# Designing a minibinder against a glutaredoxin family protein

The target is a glutaredoxin family protein, and the sequence used may be only one domain of it. Glutaredoxins are small redox proteins that work through reactive cysteine chemistry. The binder is a 63-residue minibinder.

Target sequence: MSEITLTLIGKPGCHLCDDAEAVVATVVKALPEQNIAVEELSIEDDKELFDSYWDQIPVLLINGKVHNYWRIDPERLTTALKELS

Starting binder sequence: PPPPPPPDPEILDLQLEMISEAIRALRSGGGSEELRERIIRIIRILRRHPRYREAVDRILRNA

Backbone model:
């Protein structure tokens, strides 16, 4: 069973980014039997991240592929994670 | 490419903030044509909304 990696890209002080983080945490907690790693990255820490995502944050990647921009639908995320496992 | 930002006030507020940061990045770090094009695209989107038009124009005057 492969590990699923969720990558949340945002920045400090961003209310939408805080909301997205909370949704991810809630969904992951509700799926304790899945092997999910969550990483959080900031566009302020990396020029390539800034150049790639400055107009798209918060953005959630599942295994490196964009799942959602700006707002995350918890039901859609849950469905996507269940389909991968 | 990502979809255009929807007319959600919180999303558009963030877009306005990010335009200022992107313009500073273009001026400070040397510009890329891709960065310029994305800045122009977001400016056009924001200027369509009366709430953001003056704020965008002020940013451009100060750039």
């Amino acid at each position: 069973m492969s590990e699923i990696t969720l990558t949340l890209i945002g920045k400090p002080g961003c209310h939408l980014c805080d909301d997205a983080e909370a949704v991810v945490a809630t969904v992951v907690k509700a799926l304790p039997e899945q092997n999910i790693a969550v990483e959080e990255l900031s566009i302020e820490d990396d020029k390539e991240l800034f150049d790639s995502y400055w107009d798209q944050i918060p953005v959630l990647l599942i295994n490196g592929k964009v799942h959602n921009y700006w707002r995350i639908d918890p039901e859609r995320l849950t469905t996507a994670l269940k389909e991968l496992s | 490419p990502p979809p255009p930002p929807p007319p959600d006030p919180e999303i558009l507020d963030l877009q306005l903030e990010m335009i200022s940061e992107a313009i500073r990045a273009l001026r400070s770090g040397g510009g890329s044509e891709e960065l310029r094009e994305r800045i122009i695209r977001i400016i056009r989107i924001l200027r369509r909304h009366p709430r953001y038009r003056e704020a965008v124009d002020r940013i451009l005057r100060n750039a």

The structures are all predicted, and every verdict on binding is drawn from how those modelled interfaces score; nothing here was measured.

## The site and the starting interface

The target's surface centers on Trp54, a large aromatic residue in a loop with Asp55, Gln56 and Ile57. Beside it, a helix contributes Phe50, Asp51 and Ser52. Lys11 and the helical residues Ile43, Glu44 and Lys47 lie to one side, and Tyr69, Trp70 and Arg71 form a separate patch.

The binder meets this surface with three elements. Its proline-rich N-terminal loop covers Tyr69 and Trp70. Its first helix sets Met18, Ile19, Ala22 and Ala25 against Phe50 and Trp54, while Glu17 pairs with Lys11, and Glu10, helped by Asp8 in the loop, pairs with Arg71. Its second helix brings Leu35, Arg38 and Ile39 to Trp54. This starting design is the first parent; a variant replaces it only if it is predicted to bind better.

## Leucine in place of Met18, valine in place of Ile42

Met18, on the first helix, rests against the target's Lys11, Phe50 and Trp54. Ile42, on the second helix, only grazes Trp54 and Asp55. The two mutations together make predicted binding no different, and the parent stays. Leu18 keeps Lys11 and Trp54 but exchanges Phe50 for Ile43, and Val42 sits more firmly on Trp54, while the binder's Arg38 loses its packing there. Both replacements are still aliphatic, which probably explains why so little changes.

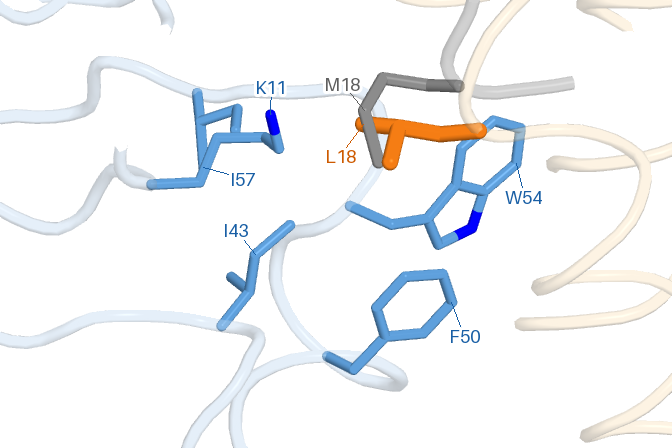
Leucine in place of Met18, with the old side chain in gray, the new one in orange and the target's Lys11, Ile43, Phe50, Trp54 and Ile57 in blue. Only one of the repeated predictions is pictured each time, with dashes for its possible hydrogen bonds; a bond that most other predictions lack is treated as absent in the text.

## Valine in place of Ile42

Here the second of those mutations stands alone, at the position that lightly touches Trp54 and Asp55. In simulations of the complex, this variant is predicted to bind as favorably as the parent, which is kept. Val42 makes firmer contact with Trp54 and no longer reaches Asp55. One branched aliphatic side chain replaces another, so a small effect is unsurprising.

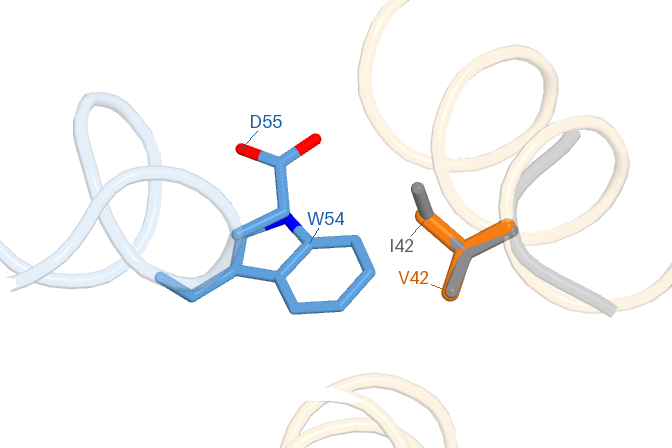
Valine in place of Ile42, beside the target's Trp54 and Asp55.

## Tyrosine in place of Arg38

Arg38 does several jobs at once. Its side chain hydrogen-bonds to the backbone of the target's Asp51 and Ser52, lies against Trp54 and forms a salt bridge with Asp55. Of the two, parent and variant, the predicted better binder is the parent, by a wide margin. The model does not place the tyrosine variant reliably on the target, so its new contacts cannot be read. A likely reason is charge: tyrosine is neutral and cannot replace the salt bridge to Asp55.

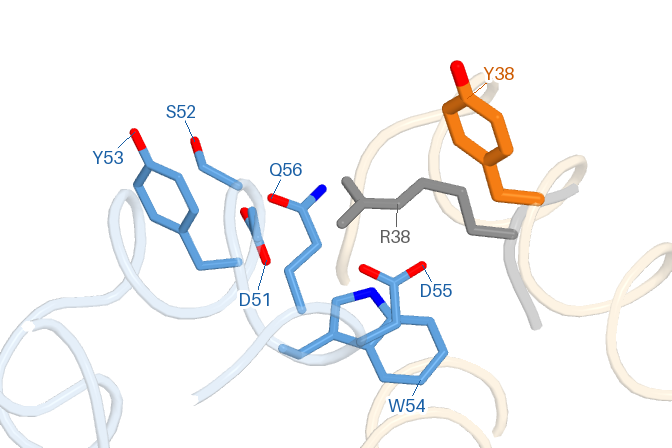
Tyrosine in place of Arg38, with the variant laid onto the earlier design's pose, near the target's Asp51, Ser52, Tyr53, Trp54, Asp55 and Gln56.

## Aspartate in place of Pro3, tryptophan in place of Arg38

Pro3, in the N-terminal loop, lies on the target's Tyr69 and Trp70; Arg38 holds the Asp51 to Asp55 stretch as before. When both mutations are introduced into the parent, predicted binding is greatly weakened, and the parent stays. Again the modelled complex is too uncertain to yield contacts. Tryptophan, like tyrosine, lacks the positive charge that faces Asp55, which may contribute, but aspartate at position 3 could also be responsible.

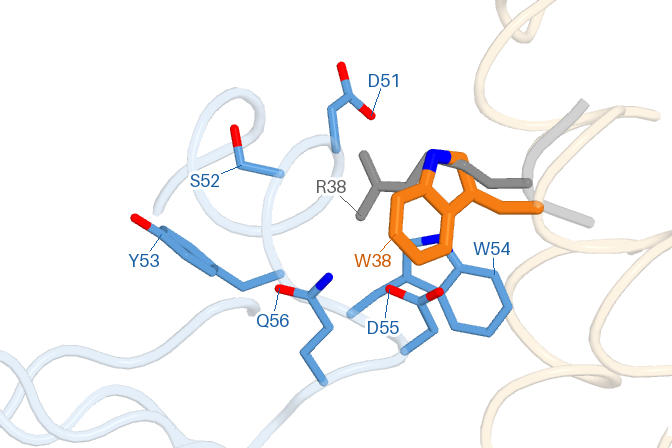
Tryptophan in place of Arg38, near the target's Asp51, Ser52, Tyr53, Trp54, Asp55 and Gln56.

## Alanine in place of Ile39

Ile39, on the second helix, packs against the target's Trp54. Variant against parent, on predicted binding: a tie, so the parent is retained. The much smaller Ala39 still touches Trp54, and the neighboring Leu35 picks up contacts with Phe50 and Asp51. Those additions may make up for the lost bulk.

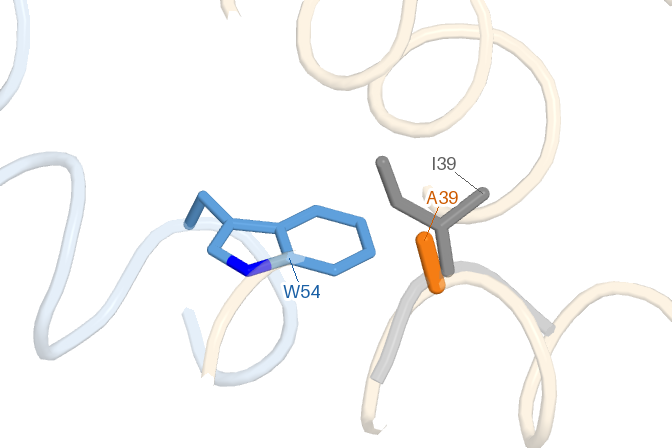
Alanine in place of Ile39, at the target's Trp54.

## Alanine in place of Arg36

Arg36 is on the second helix but has no lasting contact with the target. Within the binder, this change does not alter the predicted affinity, and the parent stays. Ala36 touches nothing on the target either. With no contact to lose, the neutral result is what one would expect.

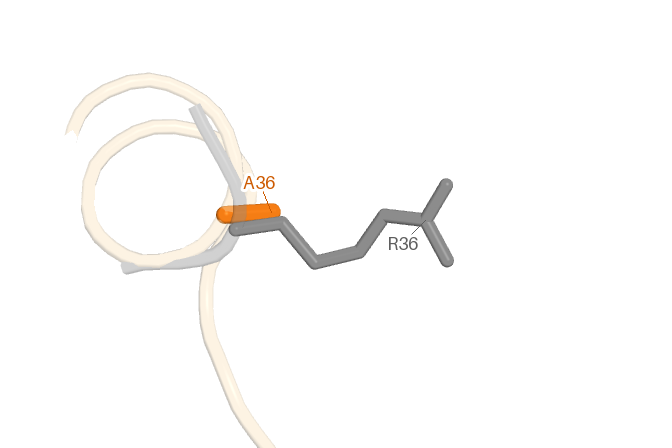
Alanine in place of Arg36, with no target residue close enough to be drawn.

## Phenylalanine in place of Met18, leucine in place of Ala25

Met18 sits on Lys11, Phe50 and Trp54, and Ala25, two turns further along the same helix, rests on Phe50. Together these mutations make predicted binding much weaker, so the parent is kept. No trustworthy placement of the variant emerges, and its contacts cannot be listed. Both new side chains are bulkier than the old ones, and crowding against the target is a plausible cause, though the pair does not show which matters more.

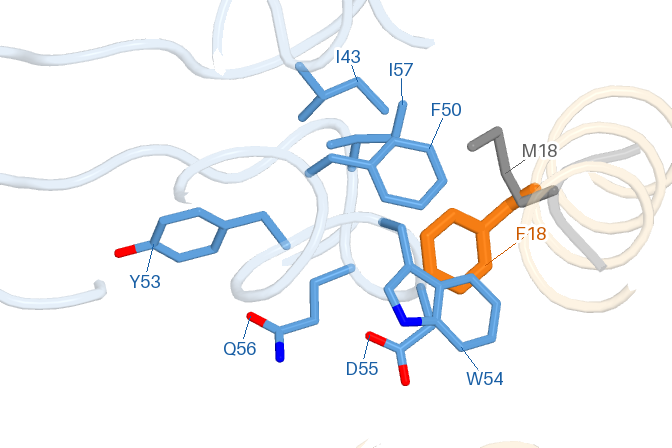
Phenylalanine in place of Met18, with the variant laid onto the earlier design's pose, near the target's Ile43, Phe50, Tyr53, Trp54, Asp55, Gln56 and Ile57.

## Asparagine in place of Pro4, glycine in place of Pro5

Pro4 makes only slight contact with the target's Trp70, whereas Pro5 packs squarely on it. In simulations of the complex, this variant is predicted to bind less favorably than the parent, which stays. Neither new residue holds a steady contact, and the loss spreads: Pro2 leaves Gln56 and Tyr69, and Pro3 leaves Tyr69. Glycine is far more flexible than proline, so a looser loop is a reasonable inference, but the two mutations are not separated.

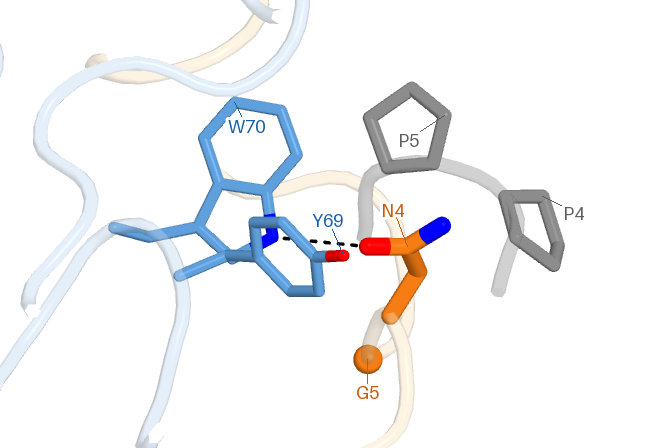
Asparagine in place of Pro4 and glycine in place of Pro5, with the old binder laid onto the new pose, near the target's Tyr69 and Trp70.

## Asparagine in place of Glu17, phenylalanine in place of Leu35

Glu17, on the first helix, forms a salt bridge with the target's Lys11, and Leu35, on the second, packs on Trp54. Of the parent and this variant, the better predicted binder is the parent. Phe35 actually spreads over Phe50, Asp51 and Trp54, and Met18 gains Ile57 while losing Phe50. Against that, Asn17 makes no steady contact, and Pro2 and Pro5 release Tyr69 and Trp70. Losing the charge pair with Lys11 may outweigh the added aromatic surface, although the pair cannot prove it.

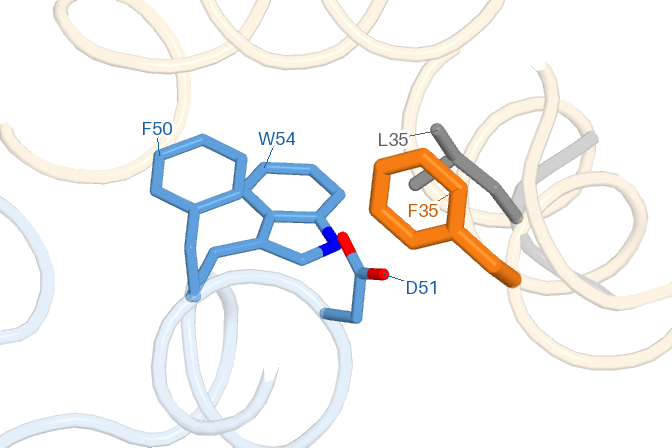
Phenylalanine in place of Leu35, near the target's Phe50, Asp51 and Trp54.

## Lysine in place of Arg38

This mutation returns to Arg38, with its backbone hydrogen bonds to Asp51 and Ser52, its packing on Trp54 and its salt bridge to Asp55. When lysine is introduced into the parent, predicted binding is left essentially unchanged, and the parent stays. Lys38 keeps the salt bridge, the packing on Trp54 and the hydrogen bond to the backbone of Ser52, giving up only the one to Asp51. The retained positive charge probably accounts for the tolerance.

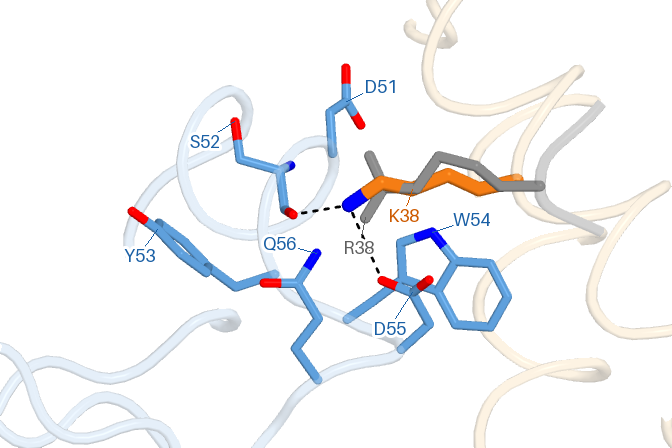
Lysine in place of Arg38, near the target's Asp51, Ser52, Tyr53, Trp54, Asp55 and Gln56.

## Threonine in place of Pro3, tyrosine in place of Leu14

Pro3 covers the target's Tyr69 and Trp70, and Leu14, on the first helix, packs on Ile57. Variant against parent, on predicted binding: a large advantage to the parent, which is kept. Tyr14 looks busy, holding Ile57, adding Asp55 and hydrogen-bonding to the backbone of Trp54. But Thr3 has no steady contact, and Glu17 loses its salt bridge with Lys11. The extra contacts at Tyr14 evidently do not pay for those losses, and the cost cannot be assigned to one mutation.

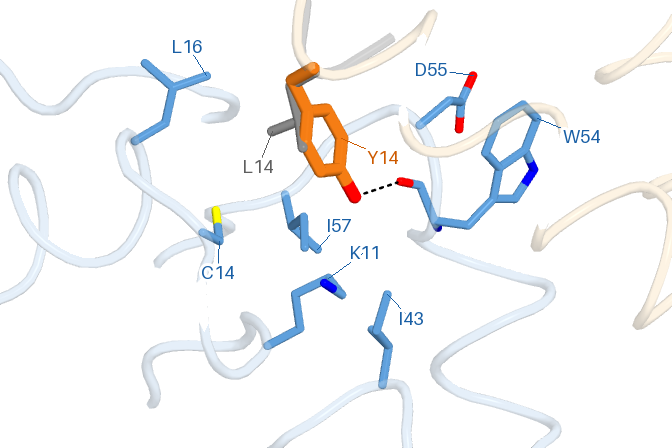
Tyrosine in place of Leu14, near the target's Lys11, Cys14, Leu16, Ile43, Trp54, Asp55 and Ile57.

## Arginine in place of Glu21, methionine in place of Ala25

Glu21 leans on the target's Phe50 but sits near Glu44, an unfavorable meeting of two negative charges. Ala25 touches Phe50 alone. Within the binder, this double change increases the predicted affinity for the target, and the variant becomes the new parent, carrying both mutations forward. Arg21 keeps Phe50 and forms a salt bridge with Glu44. Met25 reaches Lys47 and Asp51 as well as Phe50, and Ser32, in the loop between the helices, gains hydrogen bonds to Asp51, one of them from its backbone. Turning a repulsion into an attraction likely helps, but the share due to Met25 is unknown.

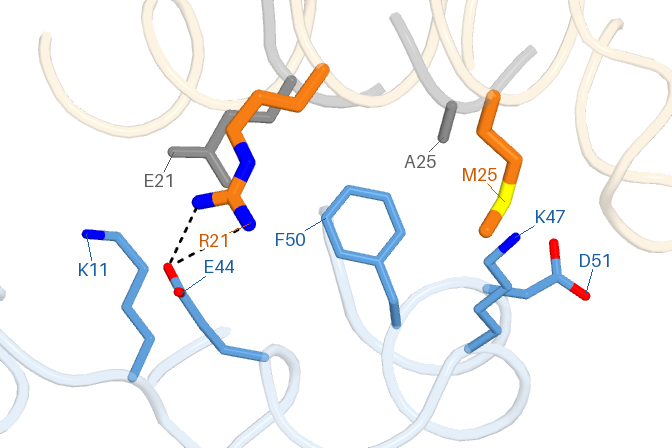
Arginine in place of Glu21 and methionine in place of Ala25, near the target's Lys11, Glu44, Lys47, Phe50 and Asp51.

## Lysine in place of Pro2, lysine in place of Arg21

In the new parent, Pro2 lies on the target's Gln56 and Tyr69, while Arg21 pairs with Glu44 and packs on Phe50. The two mutations make predicted binding weaker, and the parent stays. Lys2 finds no steady partner, and Lys21 keeps Phe50 but not the salt bridge. Elsewhere, Pro5 comes off Trp70 and Ile11 off Leu16, while Ala22 gains Phe50. The lost pairing with Glu44 is a plausible part of the cost, alongside the lost proline.

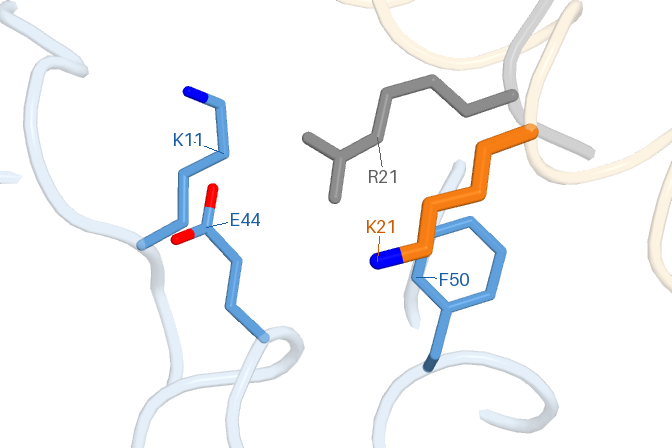
Lysine in place of Arg21, near the target's Lys11, Glu44 and Phe50.

## Histidine in place of Leu35, methionine in place of Arg38

Leu35 packs on the target's Trp54, and Arg38 again combines backbone hydrogen bonds to Asp51 and Ser52, contact with Trp54 and the salt bridge to Asp55. In simulations of the complex, the variant is predicted to bind far less favorably than the parent, which is kept. His35 still meets Trp54, but Met38 touches only Asp55. Met25 lets go of Lys47 and Asp51, and Ser32 loses its backbone hydrogen bond to Asp51. Methionine has length but no charge, which probably matters at position 38; histidine's part is unresolved.

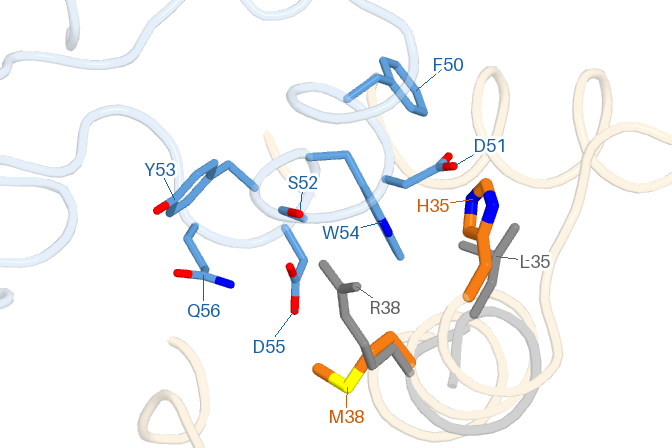
Methionine in place of Arg38 and histidine in place of Leu35, near the target's Phe50, Asp51, Ser52, Tyr53, Trp54, Asp55 and Gln56.

## Arginine in place of Gln15, valine in place of Ile39

The side chain of Gln15, on the first helix, hydrogen-bonds to the backbone of the target's Asp55, and Ile39 packs on Trp54. Of the parent and this variant, the better predicted binder is clearly the parent. Yet Arg15 keeps the hydrogen bond and Val39 keeps Trp54. The changes lie elsewhere: Ile11 loses Leu16, Met25 loses Asp51 and Arg38 loses Trp54, while Ala22 gains Phe50. These contacts do not fully explain so large a drop.

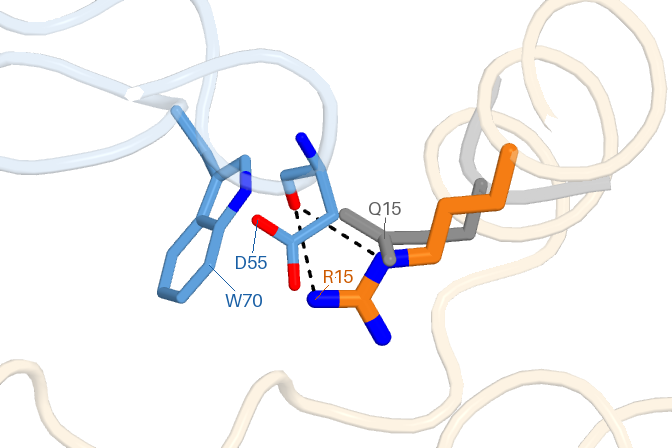
Arginine in place of Gln15, near the target's Asp55 and Trp70.

## Valine in place of Ile11, glutamate in place of Ile42

Ile11 packs on the target's Leu16 and Trp70, and Ile42 now rests on Trp54 and Asp55. When both mutations are introduced into the parent, predicted binding is severely weakened, and the parent stays. Val11 preserves both of its contacts. Glu42 still touches Trp54 but brings a negative charge close to that of Asp55, and Ser32 and Met25 lose their contacts with Asp51. Repulsion at Asp55 is the likelier culprit, though the mutations were not tested apart.

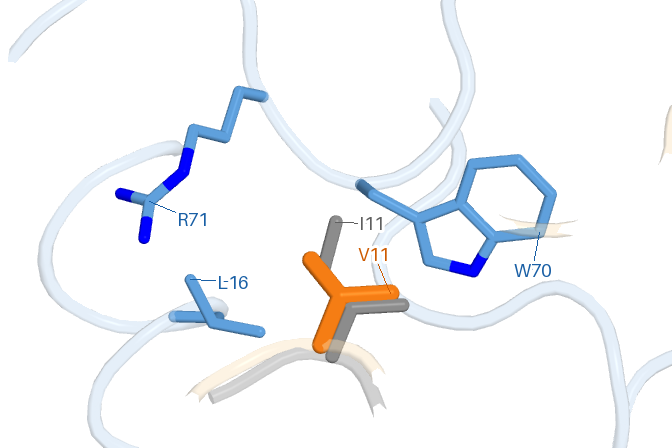
Valine in place of Ile11, near the target's Leu16, Trp70 and Arg71.

## Asparagine in place of Pro4, leucine in place of Met18

Pro4 makes a marginal contact with the target's Trp70, and Met18 sits on Lys11, Phe50 and Trp54. Variant against parent, on predicted binding: advantage to the variant, which becomes the new parent with both mutations carried forward. Asn4 still only brushes Trp70. Leu18 keeps Lys11 and Trp54, gives up Phe50 and gains Ile43 and Ile57, while Ala22 takes up Phe50 and Arg38 loses Trp54. The broader aliphatic contact at Leu18 may be what helps, but Asn4 cannot be ruled out.

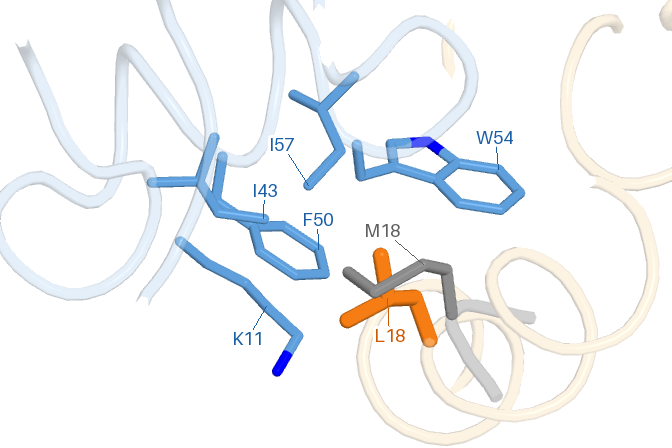
Leucine in place of Met18, near the target's Lys11, Ile43, Phe50, Trp54 and Ile57.

## Threonine in place of Ile39

In this parent, Ile39 has only a faint contact with the target's Trp54. Within the binder, the single change to threonine increases the predicted affinity for the target, and the variant becomes the parent. Thr39 packs on Trp54 and also hydrogen-bonds to it, Leu35 reaches Asp51, and Arg38 packs on Asp55. There are losses too: Arg21 no longer pairs with Glu44, Met25 leaves Asp51 and Leu35 leaves Trp54. A small polar side chain that can both touch Trp54 and hydrogen-bond to it is the probable gain.

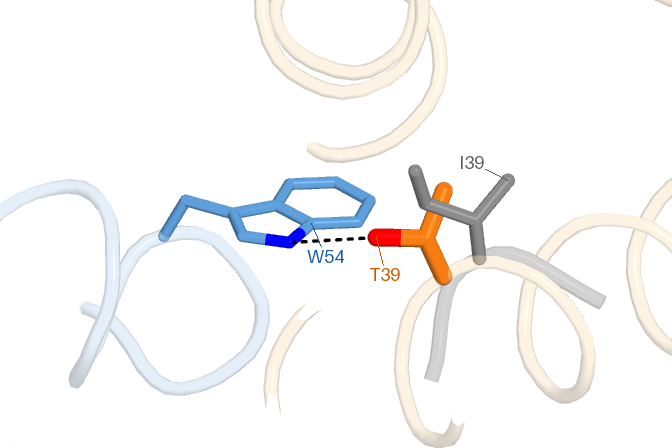
Threonine in place of Ile39, at the target's Trp54.

## The final design

The best design overall is this last variant, with Asn4, Leu18, Arg21, Met25 and Thr39 in place of the starting residues. It is predicted to bind far better than the starting design.

Final binder sequence: PPPNPPPDPEILDLQLELISRAIRMLRSGGGSEELRERTIRIIRILRRHPRYREAVDRILRNA

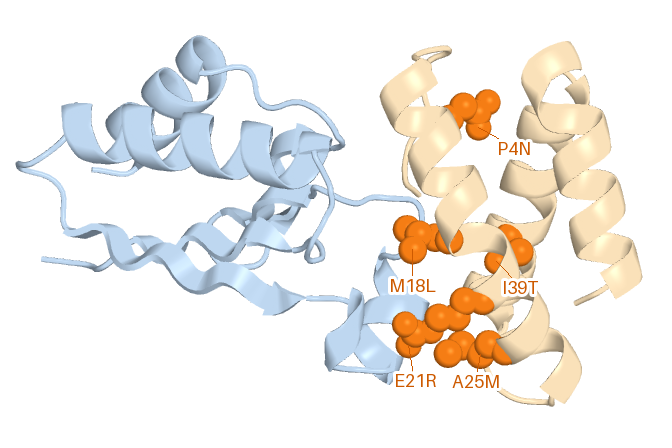
The whole final complex, with the target in pale blue, the binder in pale orange and the side chains that differ from the start as orange spheres.

## What this target wants from a binder

The predictions favor a binder built around Trp54 and its neighbors. Position 38 gives the clearest lesson: it wants a long, positively charged side chain facing Asp55. Lysine matches arginine there, while tyrosine alone is much worse, and tryptophan and methionine fail in company with other mutations.

Position 39, facing Trp54, accepts a small side chain. Alanine costs nothing and threonine helps; valine appears only in a failed pair, so it remains unjudged. Position 42 suits an aliphatic residue, and a negative charge near Asp55 looks unwise.

On the first helix, leucine or methionine serves at position 18, whereas phenylalanine appears only in a poor pair. Near Glu44, position 21 favors arginine over glutamate, with methionine at position 25 sharing the credit. The salt bridge is absent from the final model, so its value is uncertain. Glu17 opposite Lys11 seems worth keeping, as its loss accompanies weaker predictions.

In the N-terminal loop, the predictions favor keeping Pro2, Pro3 and Pro5 against the Tyr69 and Trp70 patch, since every variant that replaces one of them does worse, always alongside another mutation. Position 4 is more forgiving. Position 36 touches nothing and is free to change. Finally, added contacts alone are a poor guide: Phe35 and Tyr14 both gain them in variants that are predicted to bind less well.